Changing a minibinder against a Thermomonas glycosyltransferase

The binder covers a patch formed by two helices and nearby loops on a glycosyltransferase family 4 protein from Thermomonas sp. HDW16. The patch mixes hydrophobic side chains with polar and charged ones. Every structure and binding effect here is a model prediction, and experiments might show something different.

The target sequence is: MVKGADFIENAIRALQVAGIRATIHLVGGARVDAYYGAGVQVVRHGHASHQELAEIFGGADCLLLPSRLESFGMVVLEAMAAGMSVIVSDWVGAAALVDHGVNGWRFGDTFEAFLERVLWCADNVDLVRAMRPACVETARRNSWEAYQQRAVNIVRNVTRGS

The starting binder, 71 residues long, is: PSLEELKAKLDKAINLPEEERDKALKEIFEEYKDDPDLILRAFLELAKEKPRKKRRKIAIAFFKVYHAMFN

Predicted structure:
């Protein structure tokens, strides 16, 4: 199994433990059981077309990419074009697009560092959303052609109407 | 091997100083390693009994060790 899936699975569990209300959109192979109760909704999309991914990004606040060997540059630019900040490992090429604390966050490749950032973002949604102009500007300055190679993404949406 | 027994062990462990806490958690997880779902369920129930402001810290502590042992 891809290493990033276990990071996401345990982050979702931690959000539930912390009592944080969130919607987590899983694109690709990541999965979490519902036995931890209410408060965190998990929506599984499987493979998403470019258009489907754009719609998901439009309703979400932050893209979580804990580990990848693939080029994340395209999916990060697409997320940022939708106003989403990102959380990425320092070790991926897409980290070059991320100005820490301005349009997203880079973490030092440990599960603990990733988890701390996810929980911080979930507790500080207003600050995360305030990054939207910087994210859109980053995307505007760069090319973002359609990226339907493969996207393993976790997308968190702020609860609407709950 | 009961849910309440495991909750009590986890509660005692999370109240220890950081270095001793991580060691105690590892020993508990090793003892119950054949049923990681019971470990998760016990911790979720325990966390509900804690003030919200403390849940983030104990969740980070727990899942640091859990991730290292089971993933």
């Amino acid at each position: 199994m891809v290493k990033g899936a276990d990071f996401i699975e345990n982050a979702i569990r931690a959000l539930q433990v912390a009592g944080i209300r969130a919607t987590i959109h899983l694109v690709g192979g990541a999965r979490v059981d519902a036995y931890y109760g209410a408060g965190v909704q998990v929506v599984r999309h499987g493979h998403a077309s470019h258009q489907e991914l754009a719609e998901i990004f439009g309703g979400a606040d932050c893209l979580l990419l804990p580990s990848r060997l693939e080029s994340f540059g395209m999916v990060v630019l697409e997320a940022m074009a939708a106003g989403m900040s990102v959380i990425v490992s320092d070790w991926v090429g897409a980290a070059a697009l991320v100005d820490h604390g301005v349009n997203g966050w880079r973490f030092g490749d440990t599960f603990e560092a990733f988890l701390e950032r996810v929980l911080w973002c979930a507790d500080n949604v207003d600050l995360v959303r305030a990054m939207r102009p910087a994210c859109v500007e980053t995307a505007r300055r760069n090319s973002w052609e359609a990226y339907q190679q493969r996207a393993v993404n976790i997308v968190r949406n702020v609860t609407r109407g709950s | 091997p009961s849910l309440e027994e495991l909750k009590a062990k986890l509660d005692k462990a999370i109240n220890l100083p950081e270095e001793e806490r991580d060691k105690a958690l590892k020993e508990i997880f090793e003892e119950y390693k054949d049923d990681p779902d019971l470990i998760l369920r016990a911790f979720l129930e325990l966390a509900k009994e804690k003030p919200r402001k403390k849940r983030r810290k104990i969740a980070i502590a727990f899942f640091k060790v859990y991730h290292a042992m089971f993933n």

The binder's fourth helix lays A59, I60, F63 and H67 against the two target helices, one carrying target D6 to A18 and the other target F111 to D123. Its third helix adds L40, F43 and L44, near target V17 and Y36. Each design below makes its changes in the best design so far, initially the starting binder, and is compared with it.

R52→G + F63→Q is predicted to strongly disfavor binding. Binder R52 hydrogen-bonds to the backbone of target G19, and F63 lies across target N10, R13, A14, V17 and F111. Glycine has no side chain to make that bond, and glutamine puts a polar amide in a largely hydrophobic seat. Either could matter, but the model cannot place this variant reliably, so its contacts are unknown.

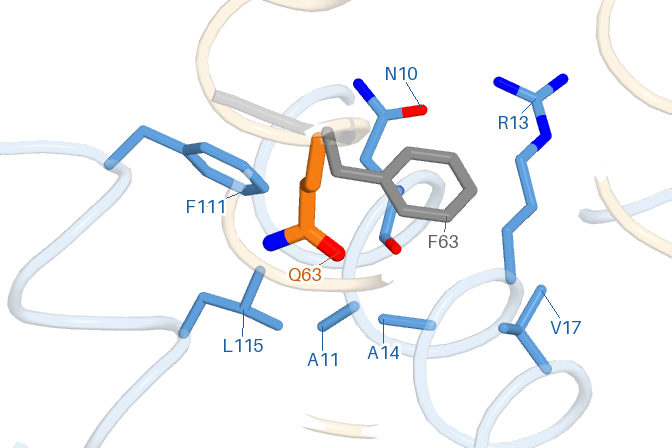
F63→Q, laid onto the earlier pose, near target N10, R13, A14, V17 and F111, with the old side chain gray, the new one orange and target residues blue. In every panel, a dashed line is a polar contact in that particular model; the discussion ignores those that don't recur across predictions.

With L44→M + H67→K, predicted binding goes down. Lysine replaces the histidine's hydrogen bond to target D6 with a salt bridge, stays against target F7 and F111, and reaches target N10. Methionine keeps target V17, but both it and binder L40 lose target Y36. A salt bridge near solvent often gains little, and this one may not repay the lost packing.

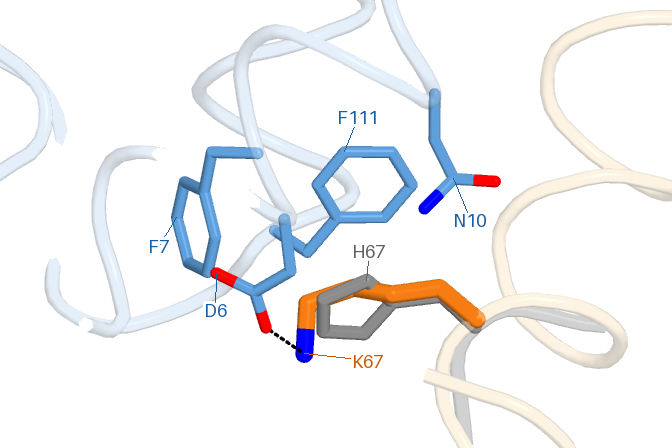
H67→K beside target D6, F7, N10 and F111.

For L44→I + F63→I, the model expects binding to fall. I63 gains target L115 but gives up V17, while I44 trades target Y36 for Q16 and Y35. Binder R52 leaves target G19 for a salt bridge with D123. Both replacements are hydrophobic, so shape is the likelier problem: a short, branched isoleucine cannot cover the same surface as a phenyl ring.

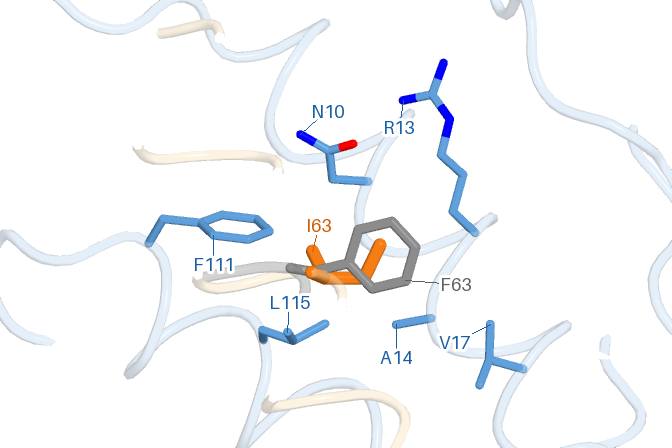
F63→I among target N10, R13, A14, V17, F111 and L115.

Predicted engagement of the target by the A47→L + A59→S variant wanes sharply. Leucine turns a marginal contact with target V17 into a full one. Serine, however, loses alanine's fit against target A14 and V17 and only grazes L115 and L119. Binder R52 and R55 also let go of target G19 and A18. The hydroxyl may suit this nonpolar spot poorly, or the leucine may push the binder out of position.

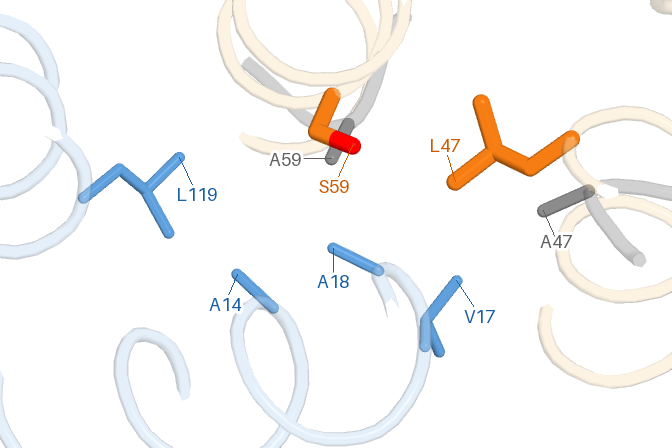
A47→L + A59→S near target A14, V17, A18 and L119.

Judged against the best design so far, I60→D + H67→L confers greatly diminished binding in the model, which finds no dependable placement. Binder I60 sits on target L115, E116 and L119, so aspartate would bring a negative charge up to two leucines and a glutamate. Leucine at 67 also cannot hydrogen-bond to target D6.

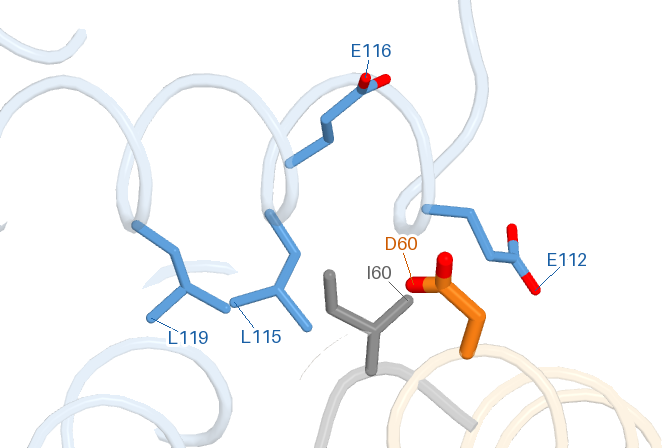
I60→D near target E112, L115, E116 and L119.

L44→M + A59→S + F63→Y + H67→W is computed to weigh heavily against binding, and the binder's position becomes uncertain. Hydroxyls arrive at 59 and 63, which both face target A14 and V17, and a larger ring replaces the histidine beside target D6 and F7. Buried polar groups or crowding could be responsible, but the four changes cannot be separated.

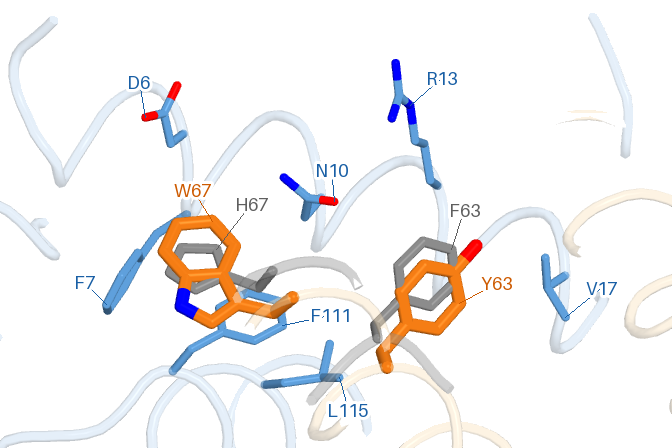
F63→Y + H67→W near target D6, F7, N10, R13, V17 and F111.

With D37→E + L44→F + F63→W + K64→H, predicted binding is far down, again without a reliable pose. Binder D37 has no steady target contact to lose. The others enlarge the side chain beside target V17 and Y36, widen the ring between target A14 and F111, and remove the lysine next to target E112. Tryptophan may be too big for its seat, though nothing isolates it.

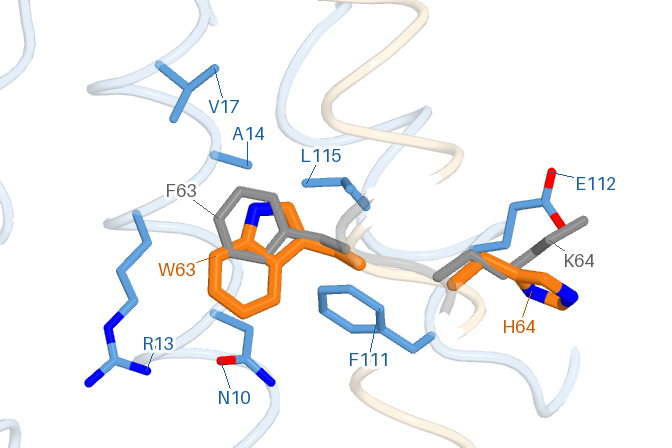
F63→W + K64→H near target N10, A14, V17, F111 and E112.

For R55→Q + F63→M, the model expects binding to fall steeply. Glutamine still touches target A18, and methionine keeps the ring's partners except target V17. Binder R56 loses target W120, and the H67 hydrogen bond moves from target D6 to N10. These modest shifts hardly explain so large a drop, though methionine, like isoleucine, may be a poor substitute for a flat, rigid ring.

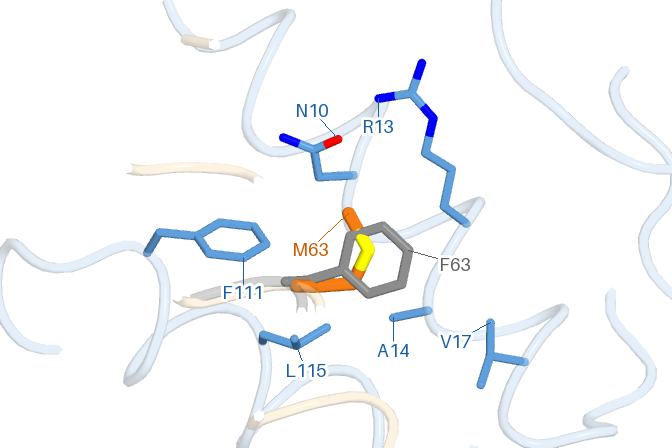
F63→M among target N10, R13, A14, V17, F111 and L115.

The A47→R + R55→K variant is predicted to engage the target far more weakly, and it cannot be positioned with confidence. Lysine preserves the charge of binder R55, which rests on target A18. Arginine at 47 is the more drastic change, putting a long, charged side chain where alanine just brushes target V17, and is the more natural suspect.

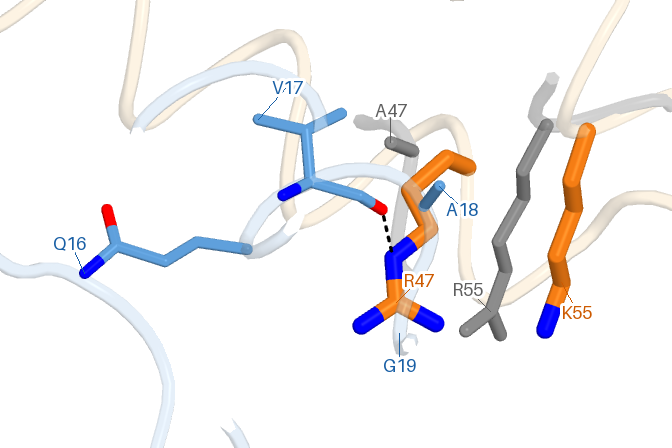
A47→R + R55→K near target Q16, V17, A18 and G19.

Against the best design so far, L40→E + R55→I + H67→L + N71→K confers much poorer predicted binding, with no trustworthy structure. Binder H67 and N71 hydrogen-bond to target D6 and N10, and both are replaced at once. Glutamate adds charge where L40 rests on target R13 and Y36, and isoleucine shortens the side chain reaching target A18. Any of these could contribute.

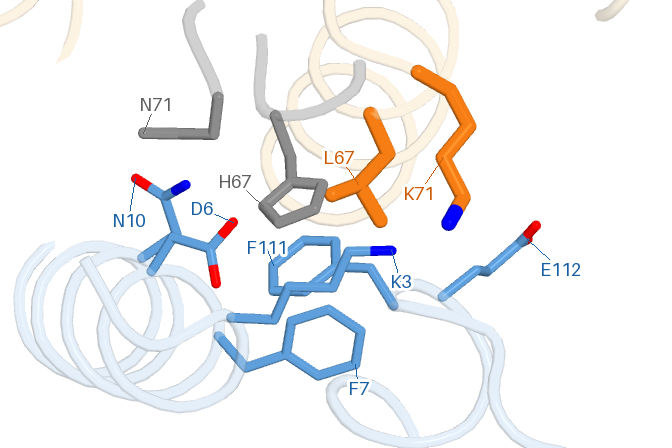
H67→L + N71→K, laid onto the earlier pose, near target D6, F7, N10 and F111.

F43→Y + K64→A strongly disfavors binding in the model, which leaves the pose unresolved. Tyrosine adds a hydroxyl to a ring that touches target V17, and alanine removes a positive side chain lying against target E112. The first could disturb hydrophobic packing, while the second gives up a favorable pairing of charges.

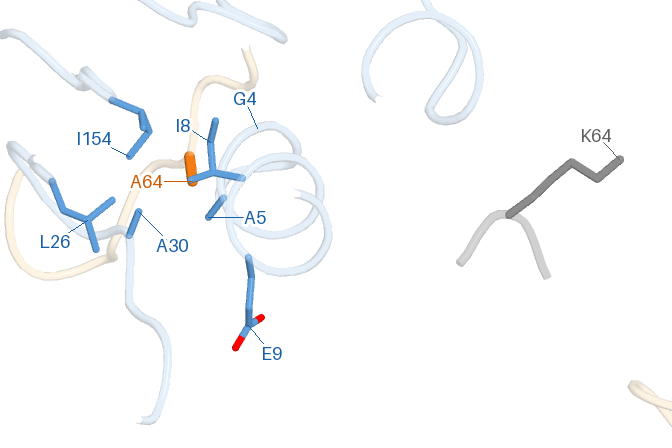
K64→A, laid onto the earlier pose, with target G4, A5, I8, E9 and L26 among the residues drawn.

With F43→Y + R55→M, computed binding is well down. Tyrosine stays on target V17, but methionine makes no steady contact where arginine met target A18. Binder A59 also loses target V17, and F63 loses target N10, suggesting a looser fourth helix. Both designs carrying Y43 fare badly, which casts doubt on the hydroxyl without proving it the cause.

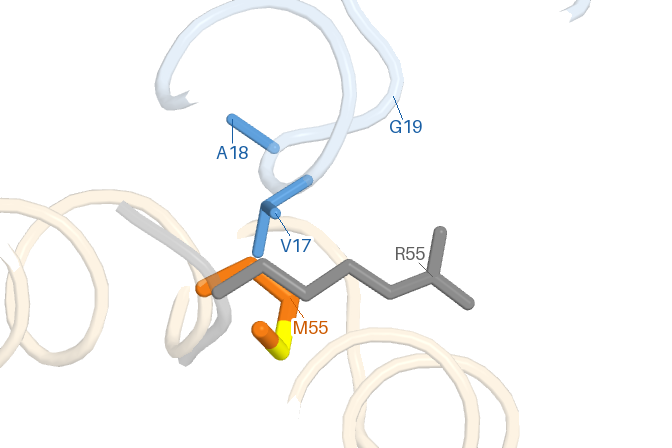
R55→M near target V17, A18 and G19.

For L40→D + R56→Y + A59→S + Y66→K, the model expects a large fall in binding and settles on no pose. Binder R56 lies along target L119 and W120 and forms a salt bridge with D123, which tyrosine cannot do. Aspartate and serine make the contacts at 40 and 59 polar. Binder Y66 only skims target N10 and R13, though lysine there would approach a like charge.

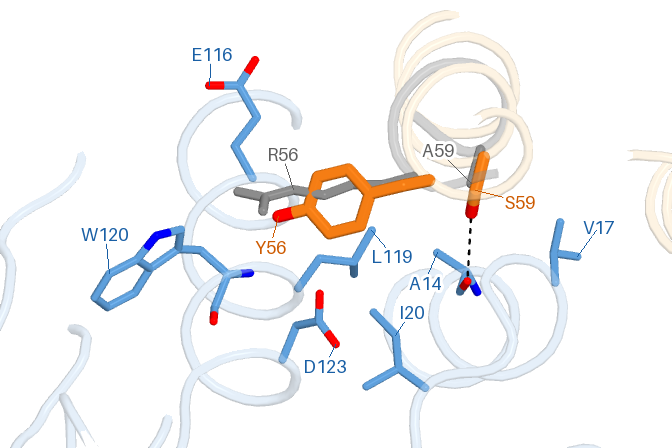
R56→Y + A59→S near target A14, V17, L119, W120 and D123.

Modelled engagement by the A47→E + R56→M + A59→Y + K64→W variant drops sharply, and its placement is unreliable. The binder gives up its positive charges beside target D123 and E112 and gains a negative one near target V17. Tyrosine would also need far more room than A59 occupies against target A14 and V17, so a clash is plausible.

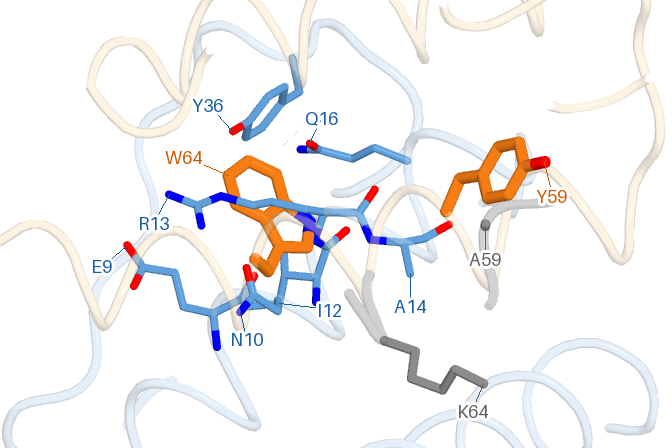
A59→Y + K64→W, laid onto the earlier pose, with target N10, R13, A14, Q16 and Y36 among the residues drawn.

Compared with the best design so far, R52→E + R56→H + K64→Q + N71→G confers far weaker predicted binding. E52 loses the hydrogen bond to target G19. H56 touches target I20, L119 and D123 but forms no salt bridge, and Q64 only grazes target F111 and E112. G71 still bonds to target N10 through its backbone. Removing three positive charges, two of them beside acidic target residues, is a likely explanation.

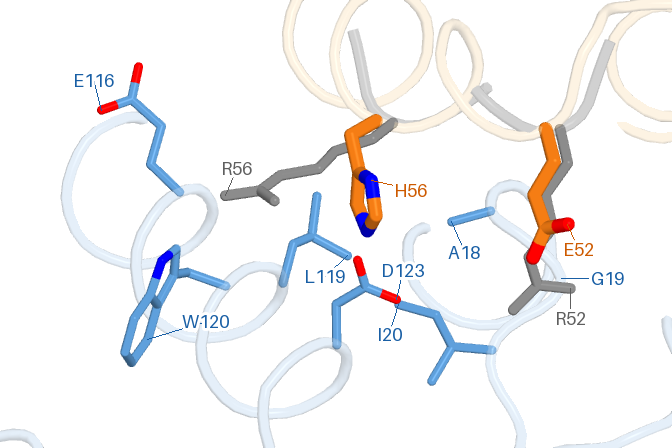
R52→E + R56→H near target G19, I20, L119, W120 and D123.

L44→F + I60→F is predicted to favor binding. F60 keeps isoleucine's contacts with target L115, E116 and L119 and extends to E112. F44 keeps target V17 and exchanges Y36 for R13, Q16 and Y35. Binder R56 loses target W120 but holds its salt bridge. The broader rings probably cover more surface, including the carbon stems of polar side chains, though neither can take the credit alone. F44 also appeared in a design that fared badly, so its company matters. Both changes carry forward into the new best design so far.

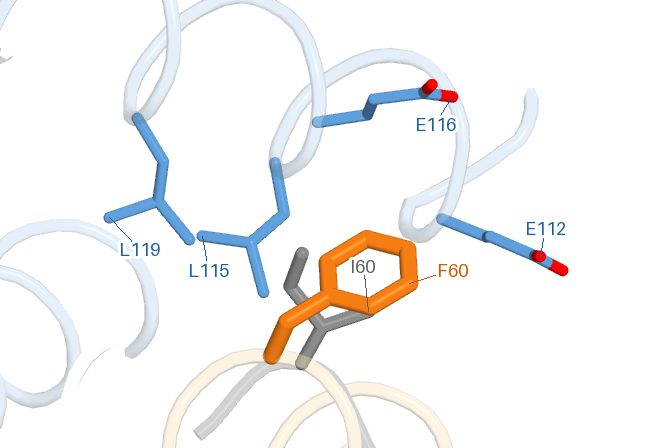
I60→F against target E112, L115, E116 and L119.

With L40→F + F43→M + R56→Y + F60→W, predicted binding is down. F40 and M43 keep their predecessors' target partners, and W60 does too while adding a hydrogen bond to the backbone of target E112. Y56, however, forfeits the salt bridge to target D123 and only brushes A18 and L119. That loss may outweigh the new bond, and these changes are dropped.

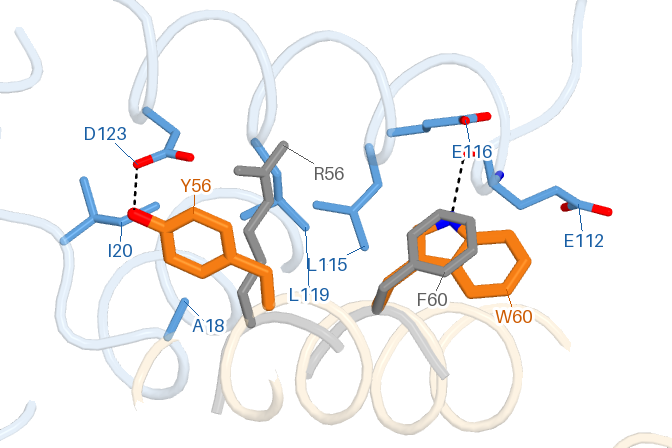
R56→Y + F60→W near target A18, E112, L115, E116, L119 and D123.

For P17→D + P36→K + F43→M + R52→K, the model expects binding to rise. Binder positions 17 and 36 make no steady target contact before or after. M43 touches target V17 only lightly, and K52 loses the hydrogen bond to target G19. Binder A59 gains target A18, while R55 loses target V17. The contacts do not explain the gain, and replacing the prolines may act through the binder's own fold. All four changes join the best design so far.

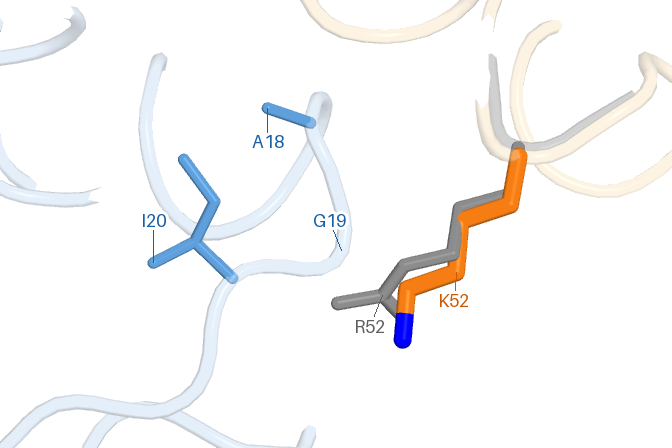
R52→K near target A18, G19 and I20.

Predicted engagement by the F44→L + A47→Q + R56→Y + F63→Q variant falls away steeply, with no dependable pose. Leucine removes the ring resting on target Q16, and tyrosine removes the charge paired with target D123. Binder A47 and F63 both now lie against target V17, so the glutamines would surround a hydrophobic residue with polar groups. None of these changes is kept.

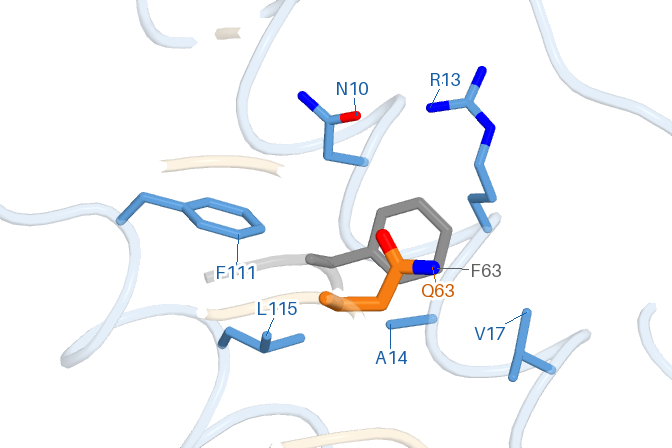
F63→Q near target N10, R13, A14, V17, F111 and L115.

The best design overall carries P17→D + P36→K + F43→M + L44→F + R52→K + I60→F. It is predicted to bind far better than the start, and its interface is modelled with confidence.

Its sequence is: PSLEELKAKLDKAINLDEEERDKALKEIFEEYKDDKDLILRAMFELAKEKPKKKRRKIAFAFFKVYHAMFN

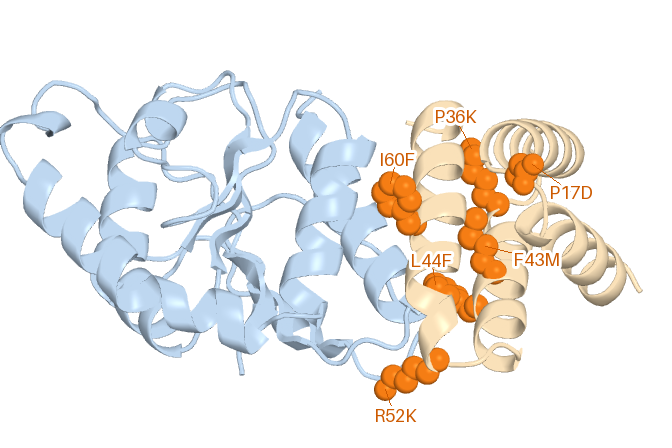
The whole final complex, with the target pale blue, the binder pale orange and the side chains that differ from the start as orange spheres.

Since every design combines changes, the lessons for single positions are inferences. The predictions favor a hydrophobic center, with binder F63 spanning target N10, R13, A14, V17 and F111, and F60 covering target E112, L115, E116 and L119. They favor small alanines at binder 47 and 59 against target V17, with L40 on target R13 and Y36 and F44 on target Q16.

Around that center, they favor positive R56 and K64, which form salt bridges with target D123 and E112 in the final model, and R55 against target A18. Binder H67 and N71 supply hydrogen bonds to target D6 and N10, and binder D37 supplies one to target Y36. Methionine at 43 and lysine at 52 are accepted, so the bond to target G19 appears dispensable. Binder E18 sits near the like charge of target E112, a possible liability that remains untested.

The predictions argue against replacing F63, even with another hydrophobic residue, against bulky or polar groups at 47 and 59, and against acids at 40 and 60. They also discourage giving up the positive charges at 56 and 64 or the histidine at 67.